# Side-chain substitutions in a minibinder against a muconolactone isomerase domain

The target was a muconolactone isomerase domain-containing protein from a Heimdallarchaeota archaeon.

Target sequence: MKYITTGKPRGGDLPPNYLELLKSAKEWINTRKSSGAIESIYGFVPNGGFAIGNYDSHEKAWEDLVSYPLYSYLDWEVKPIIDFITLIDKIITMSSSQ

The starting design was an 84-residue minibinder: SELDRLIDEFVDAVADGDEEGAARVARRIAELGPAASLFARTLKDLAALYRKAFEKIPENPEYYRKRFRKDLRRIYRDAQKFLQ

Backbone model:
Amino acid sequence: MKYITTGKPRGGDLPPNYLELLKSAKEWINTRKSSGAIESIYGFVPNGGFAIGNYDSHEKAWEDLVSYPLYSYLDWEVKPIIDFITLIDKIITMSSSQ
Amino acid sequence: SELDRLIDEFVDAVADGDEEGAARVARRIAELGPAASLFARTLKDLAALYRKAFEKIPENPEYYRKRFRKDLRRIYRDAQKFLQ
């Protein structure tokens, strides 16, 4: 199932190991792009970002997100998503059955 | 609180390189309820992340102990909100 994760940066001081965390975050992202867990990921300019990922459940999506090295530096939202035309077709079908 | 003590024990075990101790504390956390169980599922990967920090930046270990305790308390609160 597809999930959108959206992160907005929190205020506050950066840790002394921020550069190391960025390198780890890059590895974290590249691993998941290679496996297909993340199908797309982009940064908002100037800050924050989002990813579209494939996970077996909402819980699995959240558990993976928490393993992101920069998790603690952003506020996160995780939502399930589906193809919008598919959603419209389901609504049309349900309305036609009433 | 008991969760706060267990978080402290977990961070200390990771800082000391005690993988078996960290896993044991994680299992104790998981027994505290549904939110704690969800939170505990994240702890193996977090231990690996935190251990790397302790090995790489040894000159300020007390700073990282405090930061990781704070981060873990936030992650637990996030688990609680997730289940609401």

The site on the target comprised a helix bearing Glu59, Trp62, Glu63 and Val66, the stretch from Tyr68 to Trp76, and a loop containing Pro15, Pro16 and Asn17. The binder faced it mainly with helices 3 and 4.

All structures and binding outcomes here were computed, and none was tested by experiment. Each step was compared with the parent sequence, meaning the best design up to that point.

## Step 1: L38K and I57Y

Binder Leu38, in helix 3, packed against target Glu59, Trp62 and Glu63, while the loop residue Ile57 touched target Asn17. With L38K and I57Y, the binder was predicted to be a far weaker hit than the parent. No reliable binding geometry emerged. Charge beside the tryptophan or bulk in the loop could have been responsible.

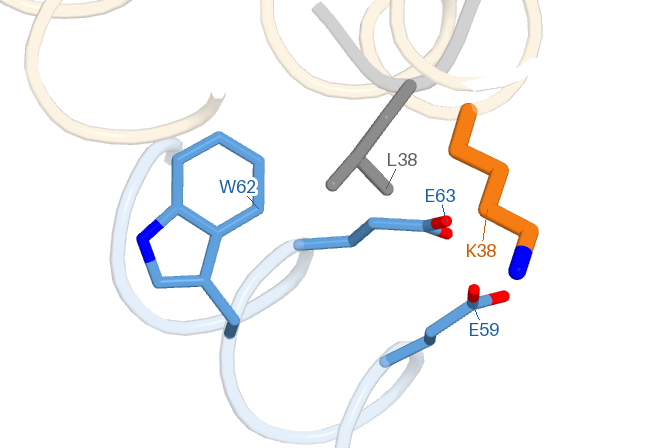
L38K overlaid on the parent pose near target Glu59, Trp62 and Glu63, with the old side chain gray, the new one orange and target residues blue. In every panel, a dashed line is a polar contact in that particular model; the description keeps to bonds found in a majority of the models.

## Step 2: R67Q

Binder Arg67, in helix 4, lay against target Pro15 and Tyr73 and hydrogen-bonded to the latter. Predicted affinity was lower with R67Q. Glutamine made no lasting contact, probably because it lacked arginine's reach.

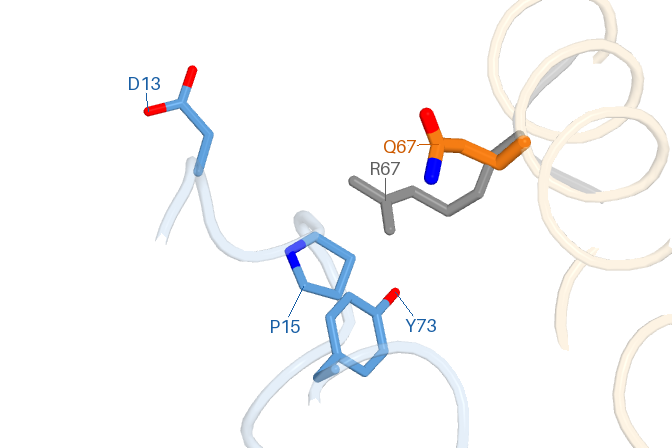
R67Q beside target Asp13, Pro15 and Tyr73.

## Step 3: R74E and F82H

In helix 4, binder Arg74 formed a salt bridge with target Asp75 and hydrogen bonds to the backbone of Ser72 and Leu74, despite lying against the like-charged Arg10. Binder Phe82 packed against target His58, Glu59 and Trp62. The computed effect of R74E with F82H was strongly negative for binding. The complex could not be modelled with confidence. Glutamate cannot donate those hydrogen bonds and histidine is less hydrophobic, so either may have hurt.

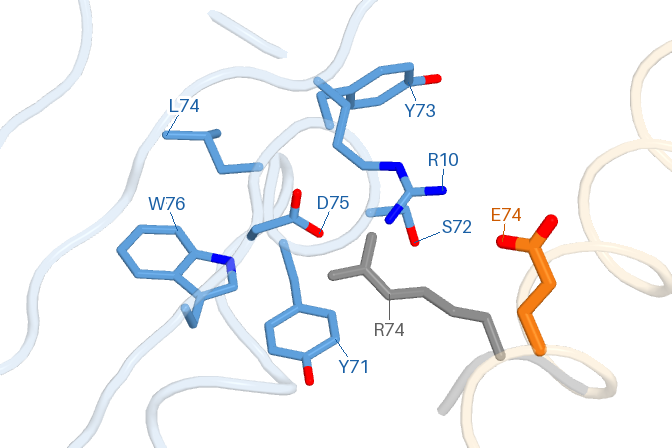
R74E overlaid on the parent pose near target Arg10, Ser72, Leu74 and Asp75.

## Step 4: R67H

This substitution again replaced binder Arg67, the partner of target Pro15 and Tyr73. The R67H variant was predicted to be a weaker binder than the parent. Its placement was uncertain. Histidine, like glutamine, is shorter than arginine and usually uncharged, suggesting that length or charge mattered.

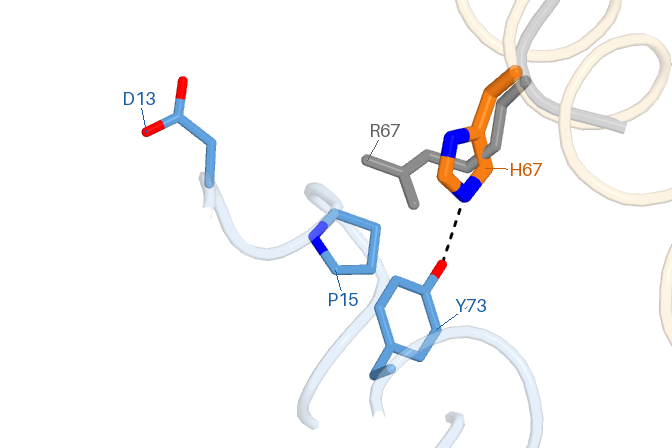
R67H beside target Asp13, Pro15 and Tyr73.

## Step 5: R41L

Binder Arg41, in helix 3, formed salt bridges with target Glu59 and Glu63. Carrying R41L, the binder was expected to bind much less readily. No dependable pose was found. Leucine cannot pair with carboxylates, so this acidic patch probably needed a positive partner.

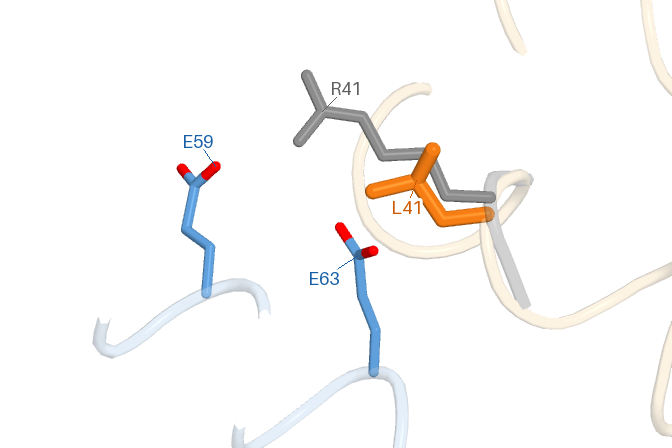
R41L overlaid on the parent pose near target Glu59 and Glu63.

## Step 6: L49Y

Binder Leu49, in helix 3, rested on target Pro69. Predicted affinity decreased sharply following L49Y. The variant had no well-defined position on the target. A rigid ring with a polar tip may have fitted poorly where leucine sat.

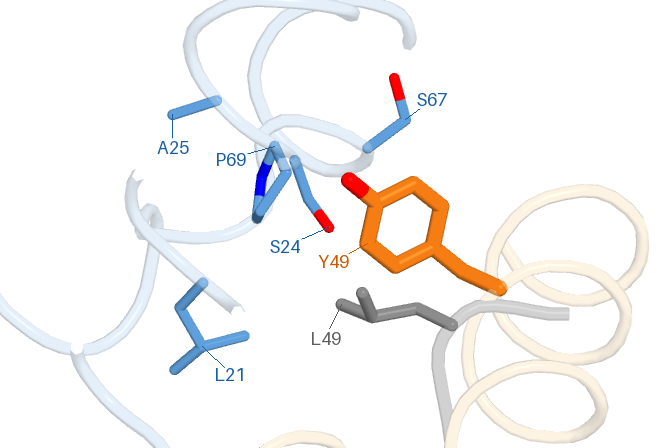
L49Y near target Leu21, Ser24 and Pro69.

## Step 7: D71T

Binder Asp71, in helix 4, touched target Ser72. The binder with D71T was a far weaker predicted hit. Its pose was unreliable, and that modest contact does not explain so large a loss. Threonine's branched side chain may have suited the helix poorly.

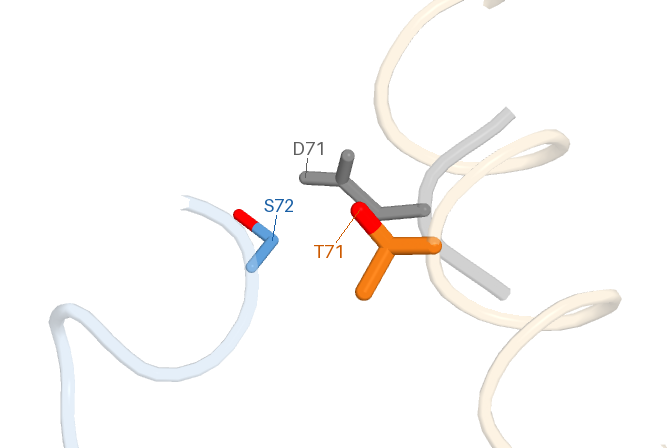
D71T beside target Ser72.

## Step 8: R41D and Y64F

Binder Arg41 paired with target Glu59 and Glu63. Binder Tyr64, in helix 4, packed against target Pro16 and Asn17 and hydrogen-bonded to Asn17. With R41D and Y64F, modelled affinity was far lower. No convincing complex formed. Aspartate would be expected to repel the glutamates, consistent with step 5, but this pair could not separate that effect from losing the tyrosine hydroxyl.

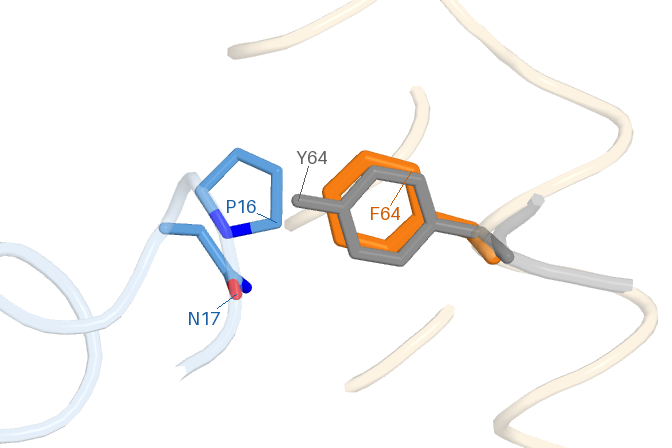
Y64F overlaid on the parent pose near target Pro16 and Asn17.

## Step 9: D78E

Binder Asp78, in helix 4, hydrogen-bonded to target Tyr71. D78E was computed to be strongly unfavorable for binding. The model gave no trustworthy placement. Since the charge was unchanged, the extra methylene may have moved the carboxylate out of position.

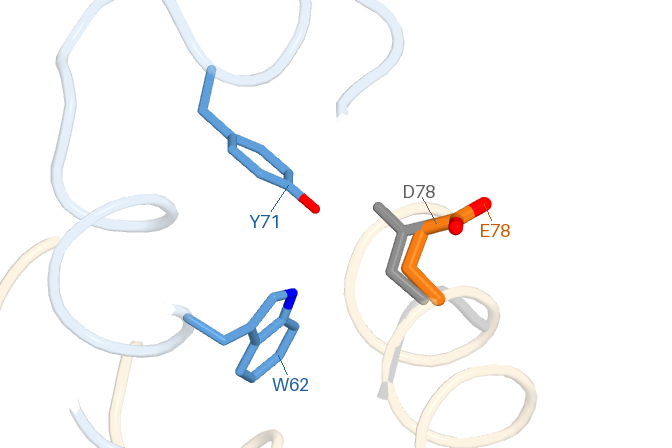
D78E overlaid on the parent pose near target Trp62 and Tyr71.

## Step 10: L46F

Binder Leu46, in helix 3, packed against target Val66. The L46F variant was modelled as a weaker binder. Its docking was uncertain, and the broad ring may have crowded the space beside the valine.

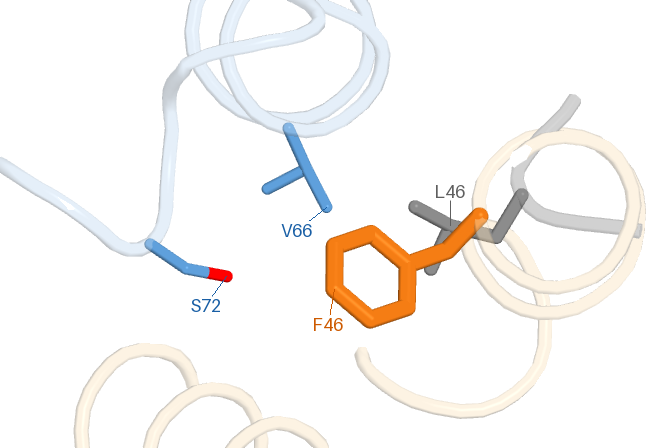
L46F near target Val66 and Ser72.

## Step 11: L46K

Here binder Leu46, the neighbor of target Val66, became lysine. With L46K, the binder was predicted to bind more readily. Lysine kept the packing and added a hydrogen bond to the Val66 backbone. Its slender chain probably supplied nonpolar contact while delivering an amine to a carbonyl oxygen. This variant became the parent.

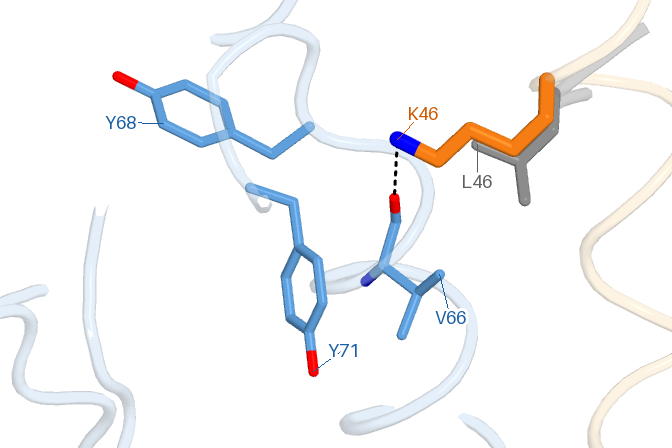
L46K near target Val66, Tyr68 and Tyr71.

## Step 12: K46Y and F82N

Binder Lys46 packed against and hydrogen-bonded to target Val66, while binder Phe82 covered target His58, Glu59 and Trp62. Predicted affinity fell steeply following K46Y and F82N. No credible pose remained. One substitution put a ring back at position 46 and the other removed one beside Trp62, so either could have contributed.

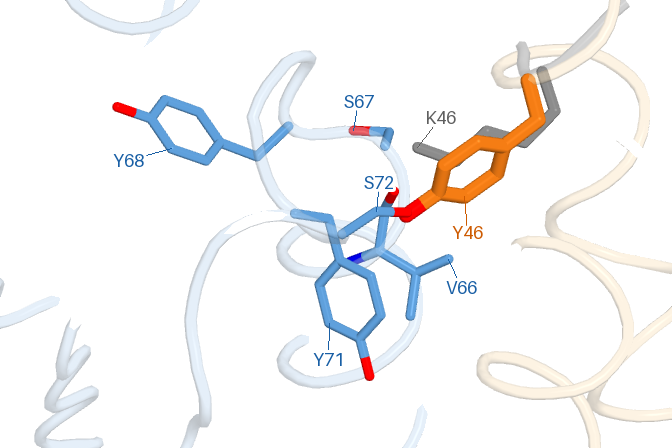
K46Y overlaid on the parent pose near target Val66, Ser67 and Tyr68.

## Step 13: Y63E

Binder Tyr63, in helix 4, touched target Pro16. The binder with Y63E was a predicted hit comparable to the parent. Glutamate also rested on Pro16, suggesting that this contact did not require a ring. The parent kept its tyrosine.

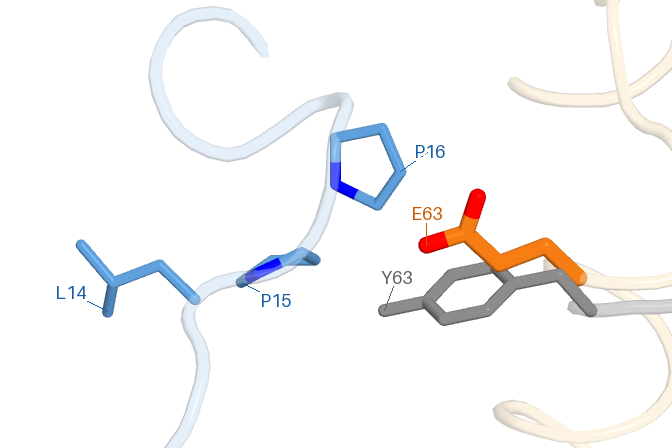
Y63E near target Leu14, Pro15 and Pro16.

## Step 14: T42F and R74G

Binder Thr42, in helix 3, packed against target Trp62 and Val66. Binder Arg74 touched target Arg10 and Tyr71 and held its bonds to Ser72, Leu74 and Asp75. With T42F and R74G, computed affinity was far lower. The binder could not be placed reliably. Phenylalanine may have overfilled a tight space, while glycine removed arginine's polar network and can weaken a helix. Their effects were not separable.

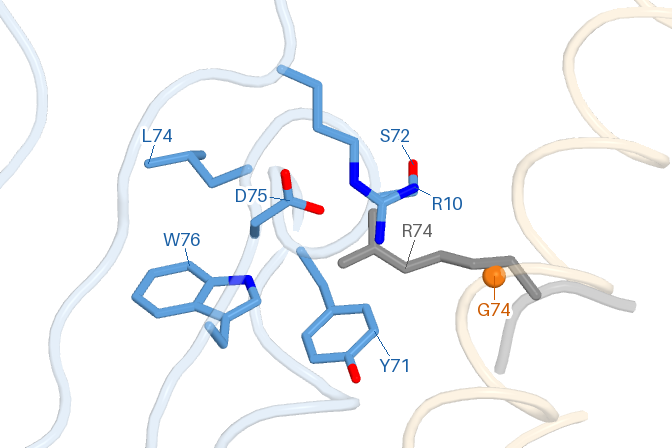
R74G near target Arg10, Ser72, Leu74 and Asp75.

## Step 15: Y64F

In the current parent, binder Tyr64 packed against target Pro16 and Asn17 without its earlier hydrogen bonds. Y64F alone was computed to be positive for binding. Phenylalanine kept both contacts, so the gain may have come from shedding a hydroxyl that lacked a target partner. This also pointed toward R41D as the problem in step 8, although the parent differed. Y64F was carried forward.

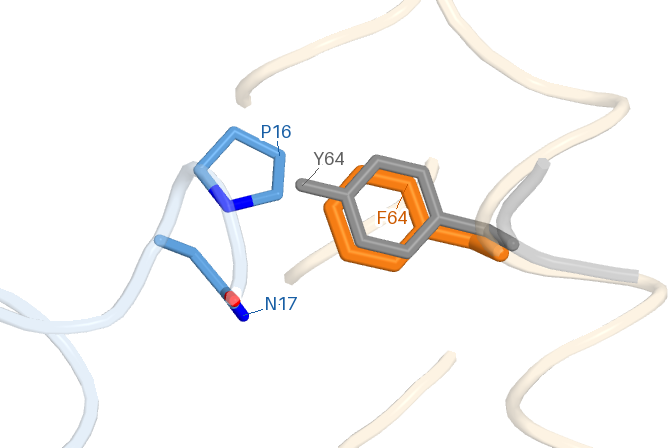
Y64F beside target Pro16 and Asn17.

## Step 16: D45P and I57Q

Binder Asp45, in helix 3, touched target Ser67, and binder Ile57 now lay against target Pro16 and Asn17. The variant with D45P and I57Q was predicted to be a stronger binder. Both new residues kept those contacts, and Gln57 added a hydrogen bond to the Pro16 backbone. That bond may have helped, as may removing a negative charge near an acidic target helix, although proline usually strains helices. Neither substitution was tested alone, and both were kept.

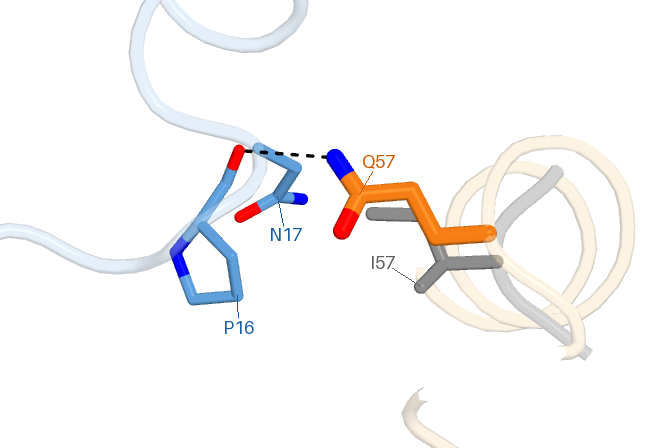
I57Q beside target Pro16 and Asn17.

## The resulting design

The best design combined D45P, L46K, I57Q and Y64F. It was predicted to bind far better than the starting design, with a confidently modelled interface.

Final sequence: SELDRLIDEFVDAVADGDEEGAARVARRIAELGPAASLFARTLKPKAALYRKAFEKQPENPEYFRKRFRKDLRRIYRDAQKFLQ

In this model, binder Lys46 also hydrogen-bonded to the backbone of target Tyr68, and binder Lys56 formed a salt bridge with target Glu20. Binder Arg67 retained only its packing against target Tyr73.

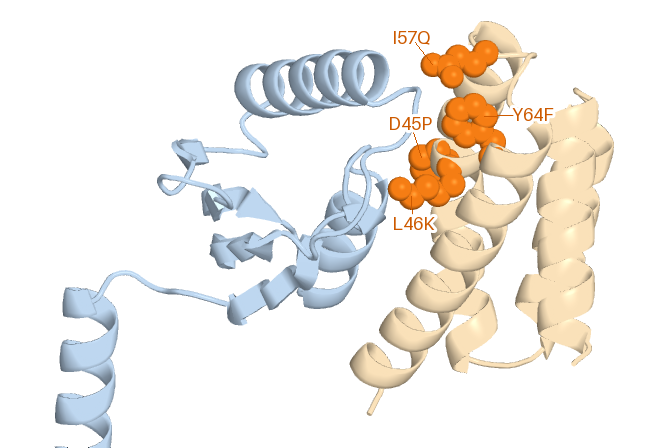
The final complex, with the target pale blue, the binder pale orange and side chains that differ from the start as orange spheres.

## What this target wants from a binder

The predictions favored a nonpolar core around target Trp62 and Val66, supplied by binder Leu38, Thr42, Ile75, Ala79 and Phe82, with Leu49 on target Pro69. Around it, they favored binder Arg41 facing the target's glutamates, a long Arg67 reaching target Tyr73, and short aspartates at binder positions 71 and 78. Binder Arg74 appeared worth keeping beside target Asp75, although it, like Leu38, Thr42 and Phe82, was changed only in pairs.

Predicted gains came with a flexible hydrogen-bond donor at binder position 46, a nonpolar ring at 64, and Pro45 together with Gln57. Position 63 tolerated glutamate. The predictions argued against aromatic rings at 46 or 49, loss of positive charge at 41, shorter side chains at 67, threonine at 71 and even a slightly longer acid at 78.